The target is a ribbon-helix-helix CopG domain-containing protein from Chloroflexota.

Target sequence: MSLTIDVAPELMNPLQQLATERGESVSTIVEQLIADYLREQRHRLLLDEMERFRSRHAELRTQYEGEFIAMRAGHVLDHDYDGSRLYTRMRERFGDVPVLIVEVTDQPEQQFTRLSRQAVQ

Starting minibinder sequence: SEEKLKELKKEIEKLFDEINENGITITFSQMVELLSKKTGVDPLDVQFGLLDFLGENGYPPYQANYKR

All structures are predicted, and every effect is inferred by comparing computed interfaces rather than measured.

Taken on its own, the first trial, Ser29Trp+Arg68His, appears to be binding-neutral in the prediction. The swaps put a large aromatic ring on the binder's second helix and a mostly uncharged one at its C-terminus. Neither the starting design nor the variant docks reliably, so no contacts can be compared, and the starting design remains the parent.

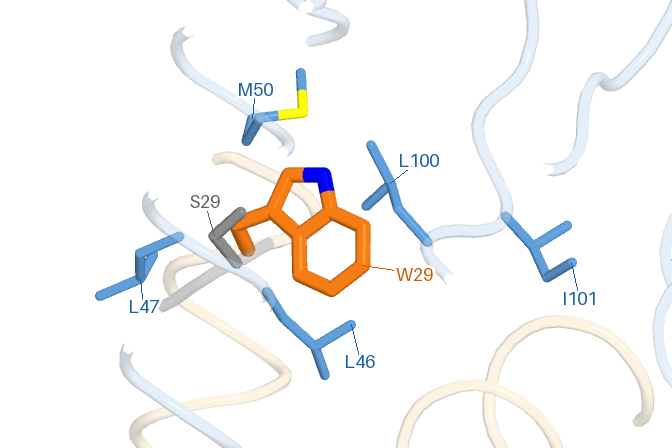
Ser29Trp near target Leu46, Leu47 and Met50, with the old side chain in gray, the new one in orange and target residues in blue. Only one of the repeated predictions is pictured each time, with dashes for its possible hydrogen bonds; the text counts only contacts that most of the models share.

In the Leu44Asp+Leu54His variant, the binder's predicted hold on the target is about unchanged. Both swaps make the third helix more polar, and a binding mode does emerge. Binder Asp44 forms a salt bridge with target Arg42, touches target Pro98 and hydrogen-bonds through its backbone to target Tyr87, while binder His54 grazes target Phe68. These contacts bring no clear advantage, and the parent stays.

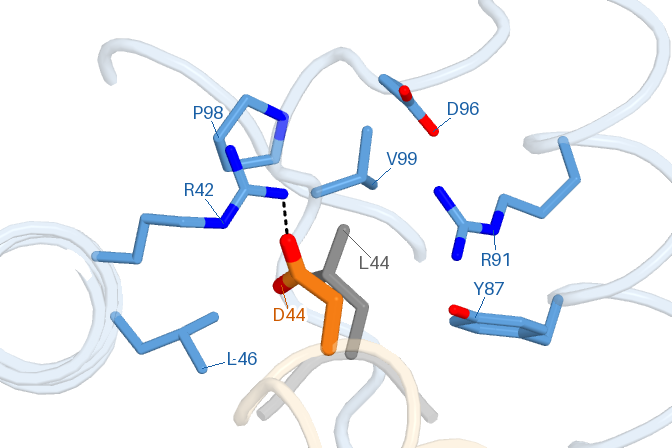
Leu44Asp with target Arg42, Tyr87 and Pro98.

The next trial, Arg68Lys, makes no appreciable difference to predicted binding. It keeps the positive charge at the binder's C-terminus, and the placement on the target is uncertain with either residue. The swap is not retained.

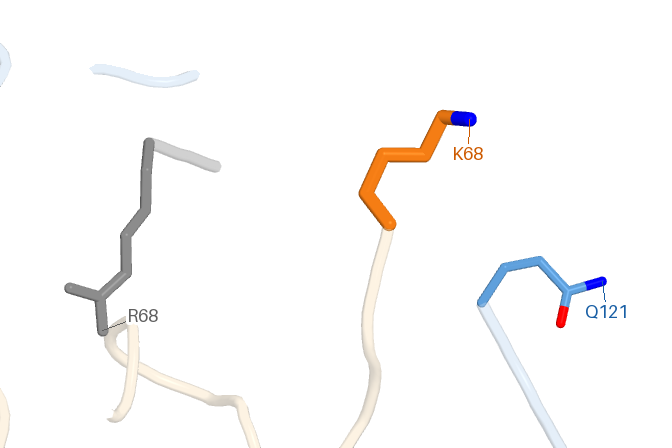
Arg68Lys near target Gln121, with the old binder laid onto the new pose.

Phe48Leu+Tyr66Lys reads as a non-event for modelled binding. The variant does settle on the target, with Leu48 of the binder's third helix against target Tyr87, while Lys66 in the binder's tail finds no lasting partner. That hydrophobic contact comes with no overall gain, so the parent is unchanged.

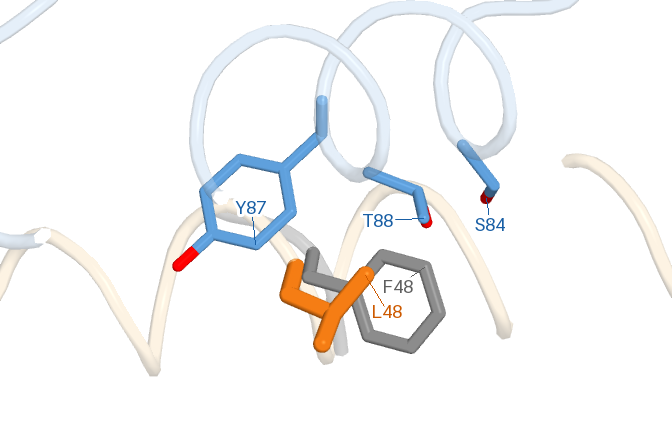
Phe48Leu with target Ser84, Tyr87 and Thr88.

For Gly40Lys+Gln63Pro, the prediction is a probable improvement. Where the parent has no dependable binding mode, the variant places Lys40, in the loop before the binder's third helix, in a salt bridge with target Asp36. The lysine also lies against target Gln32 and Arg39, despite sharing the arginine's charge. Binder Pro63 makes no consistent contact. The charge pair is the more visible explanation, although proline could stiffen the tail. This variant becomes the parent.

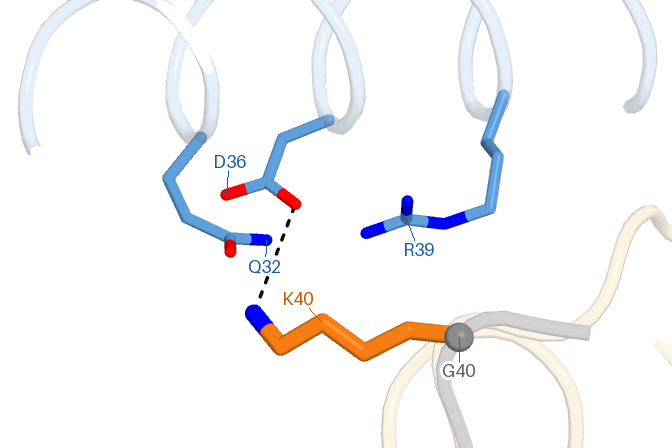
Gly40Lys with target Gln32, Asp36 and Arg39.

Asn22Lys+Phe28Tyr is possibly without effect on predicted affinity. On the binder's second helix, Tyr28 keeps the phenylalanine's contact with target Phe112, adds a hydrogen bond to the backbone of target Ile101 and pairs its own backbone with that of target Gln110. Binder Lys22, on the first helix, only brushes target Arg114. Nearby binder residues gain contacts with target Phe112 and Arg114, but binder Val32 leaves target His43. The changes may offset one another, and the parent is kept.

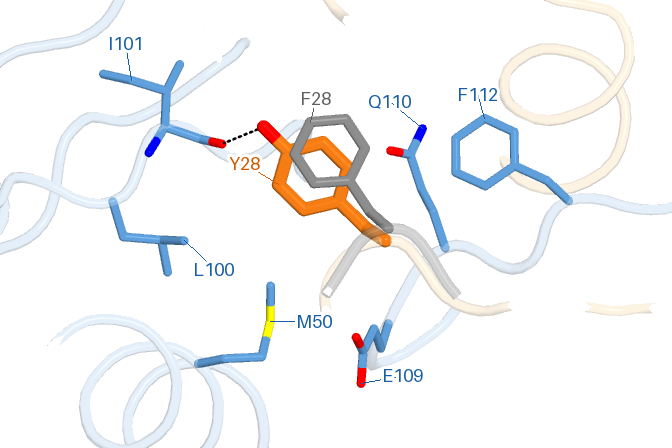
Phe28Tyr with target Ile101, Gln110 and Phe112.

Taken as a pair, Pro43Trp+Leu54Phe appears to disfavor binding in the model. In the parent's third helix, Pro43 nestles against target Arg39, Arg42 and His43, and Leu54 rests on target Phe112. With larger rings at both positions, the variant no longer docks reliably. Crowding at either site could be responsible, and the pair is dropped.

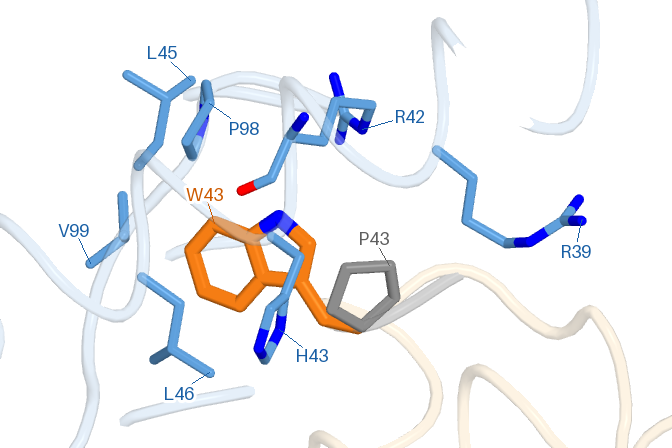
Pro43Trp with target Arg39, Arg42 and His43.

In the Ile26Ala+Pro43Trp variant, the predicted hold on the target is weaker, and the binding mode again becomes uncertain. The parent's Ile26, in the loop after the first helix, pairs backbone to backbone with target Phe112. Alanine could make the same bond but may support the loop less well. Trp43 recurs from the previous trial, which casts suspicion on it without isolating it. The parent stands.

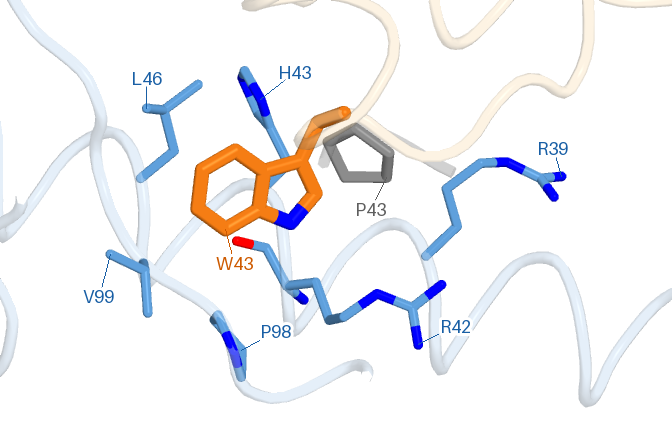
Pro43Trp with target Arg42, His43, Leu46 and Pro98.

The trial of Ile24Phe+Lys40Ile+Pro43Met greatly hurts predicted binding and leaves no dependable pose. In the parent, the backbone of loop residue Ile24 hydrogen-bonds to target Thr113, and Lys40 pairs with target Asp36, a salt bridge that isoleucine cannot form. Every replacement of binder Pro43 so far accompanies a loss, suggesting that its compact ring suits both the start of the helix and the facing surface. None of these swaps is kept.

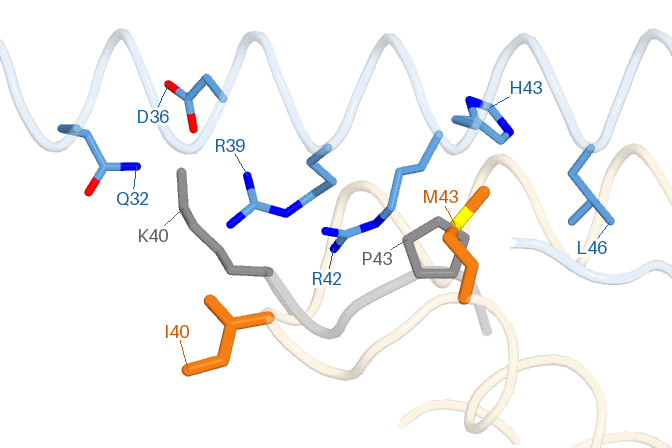
Pro43Met and Lys40Ile with target Asp36, Arg39, Arg42 and His43.

Phe28Tyr+Ser36Ala+Asp42Glu amounts to a large gain for modelled binding, and the binder shifts on the target. Binder Tyr28 keeps target Phe112, adds target Met50 and pairs with the backbone of target Gln110. Further along the second helix, Ser36 only skims target Arg39, whereas Ala36 sits on target His43. In the binder's loop, the longer Glu42 preserves the salt bridge to target Arg42 and reaches target Arg39 and the like-charged Asp96.

Binder Val32 and Glu33 move from target His43 to target Met50 and Leu47, respectively, and binder Ser29 hydrogen-bonds to target Arg54. Because Phe28Tyr brought no gain alongside Asn22Lys, the benefit plausibly lies in the combination, which reseats the second helix on a more hydrophobic surface. This variant is the new parent.

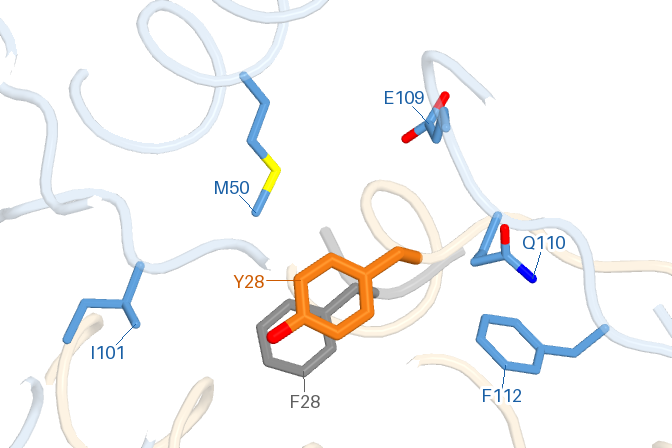
Phe28Tyr with target Met50, Gln110 and Phe112.

For Tyr59Phe, the prediction is a probable wash. Tyr59, in the binder's tail, makes only glancing contact with target Leu115, and Phe59 makes none that persists. The hydroxyl seems to contribute little, and the parent keeps its tyrosine.

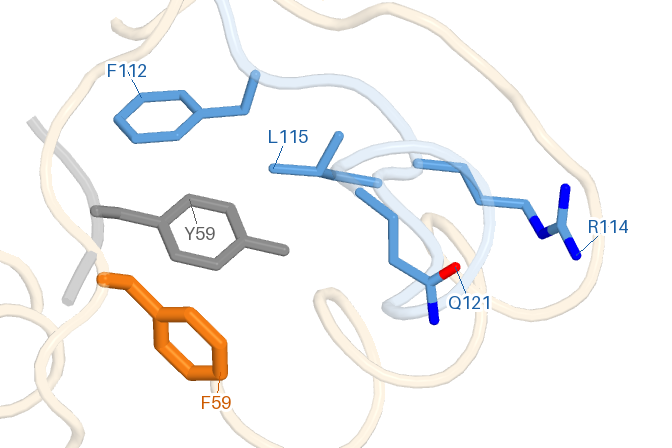
Tyr59Phe with target Phe112, Arg114 and Leu115.

Val46Ile registers as a possible gain in predicted affinity. Both residues pack from the binder's third helix onto target His43, and the extra carbon probably fills that contact more completely. The only other change, binder Lys40 approaching the like-charged target Arg39, is unlikely to help. Ile46 is carried forward.

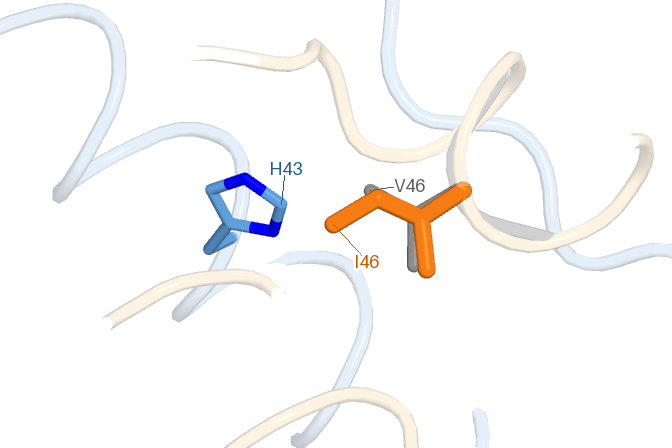
Val46Ile with target His43.

Taken together, Phe16Asn+Lys40Thr+Gly58Leu appears to disfavor binding in the prediction. On the binder's first helix, Phe16 packs against target Phe112, whereas Asn16 turns to target Leu115 and hydrogen-bonds to the backbone there and at target Ser116. Binder Thr40 still touches target Arg39 but loses the salt bridge to target Asp36. Binder Leu58 gives up the glycine's faint contact with target Gln118. The pose shifts, and its new contacts apparently fail to replace the aromatic packing and charge pair. The parent is retained.

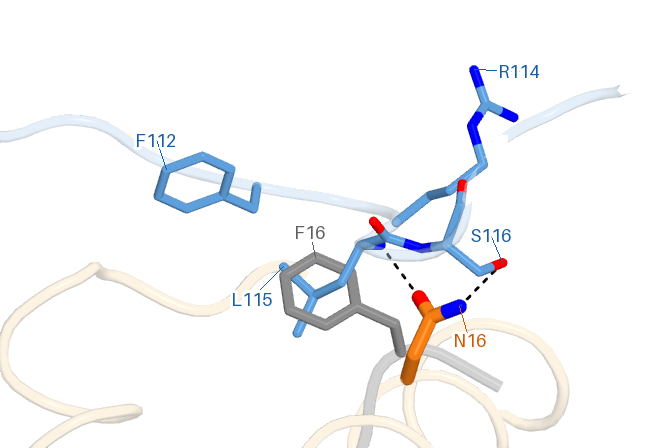
Phe16Asn with target Phe112, Leu115 and Ser116.

In the Asp17Glu+Leu44Ser+Ala64Leu variant, the predicted hold on the target is much weaker. Binder positions 17 and 64 have no stable target contact before or after, which points toward position 44. The parent's Leu44 packs among target Tyr87, Met90, Arg91 and Ile101. Ser44 hydrogen-bonds to target Arg91 and, through its backbone, to target Tyr87, but leaves the hydrophobic patch unfilled. The earlier Leu44Asp carried no visible cost, perhaps because that parent had no settled interface to lose. These swaps are discarded.

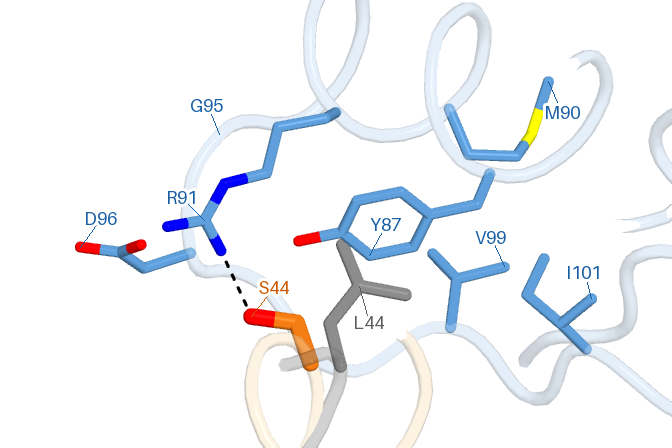
Leu44Ser with target Tyr87, Met90, Arg91 and Ile101.

The trial of Leu50Ile+Leu54Ala helps predicted binding. Within the binder's third helix, Leu50 has no regular partner, but Ile50 packs on target Phe112, while Ala54 largely gives up the leucine's contact with that ring. Binder Ile19 also reaches target Phe112, and binder Tyr28 gains packing on target Val102 and a hydrogen bond to the backbone of target Ile101. Less bulk at position 54 may let the binder close around the ring, consistent with the loss in the variant carrying Phe54, though neither swap is tested alone. Both enter the parent.

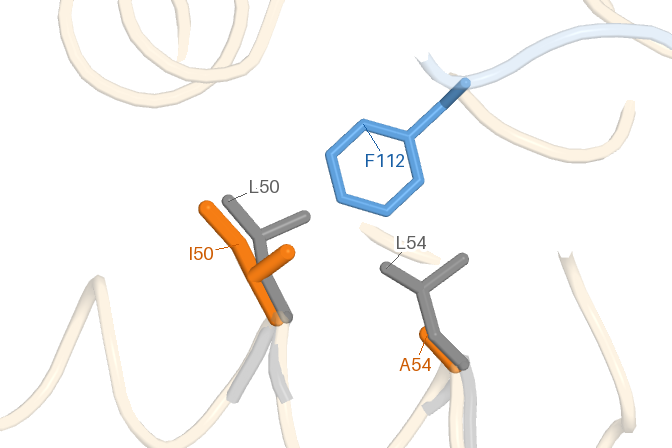
Leu54Ala and Leu50Ile with target Phe112.

Asn22Lys+Asp52Glu+Glu56Lys reads as a non-event for modelled binding. Binder position 22 only skims target Arg114 with either residue, and positions 52 and 56 on the third helix stay clear of the target. Binder Tyr62 loses its contact with target Phe68 at no evident cost. The parent is unchanged.

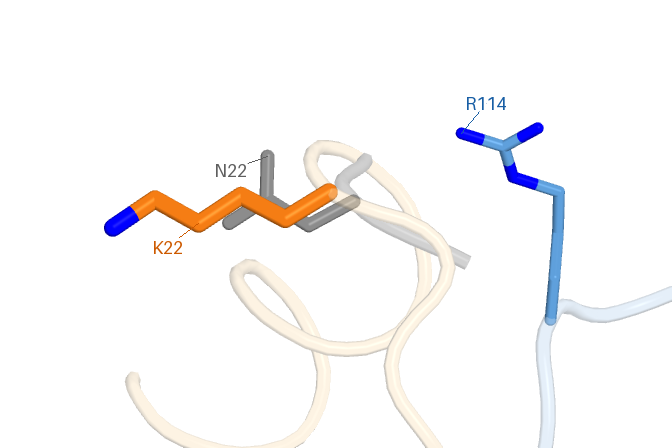
Asn22Lys with target Arg114.

The best design overall carries Phe28Tyr+Ser36Ala+Gly40Lys+Asp42Glu+Val46Ile+Leu50Ile+Leu54Ala+Gln63Pro. It is predicted to bind far better than the starting design, with a confidently modelled interface.

Final sequence: SEEKLKELKKEIEKLFDEINENGITITYSQMVELLAKKTKVEPLDIQFGILDFAGENGYPPYPANYKR

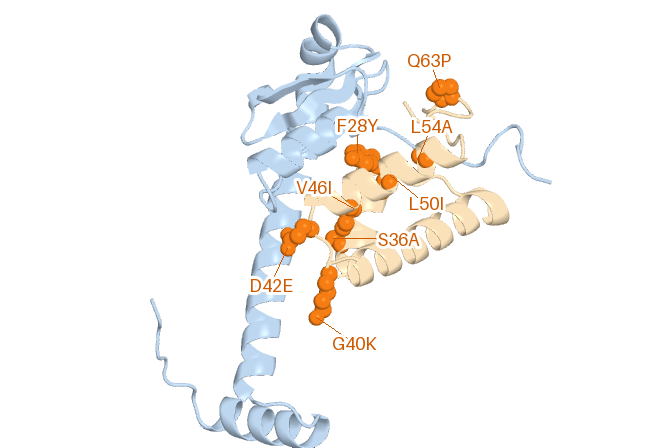
The final complex, with the target in pale blue, the binder in pale orange and side chains that differ from the start as orange spheres.

The predictions favor a binder that surrounds target Phe112 with hydrophobic side chains, here Phe16, Ile19, Tyr28, Met31 and Ile50, with a small residue at position 54. Backbone hydrogen bonds from binder Ile26 and Tyr28 to target Phe112 and Gln110 secure the same loop, and the tyrosine also reaches the target strand at Ile101. Against the target helix bearing His43, Leu47 and Met50, the models favor compact nonpolar residues such as binder Val32, Ala36, Pro43 and Ile46. Binder Leu44 and Phe48 cover the hydrophobic patch around target Tyr87. At the edge of the interface, complementary charges are favored, with binder Lys40, Glu42 and Asp45 facing target Asp36, Arg42 and Arg91, respectively.

The changes to avoid, each inferred from combined swaps, are bulky replacements for binder Pro43, a large ring at position 54, small polar residues at positions 16 and 44, and loss of the positive charge at position 40. Swaps at binder positions 22, 52, 56, 59 and 68, which touch the target lightly or not at all, offer little predicted benefit.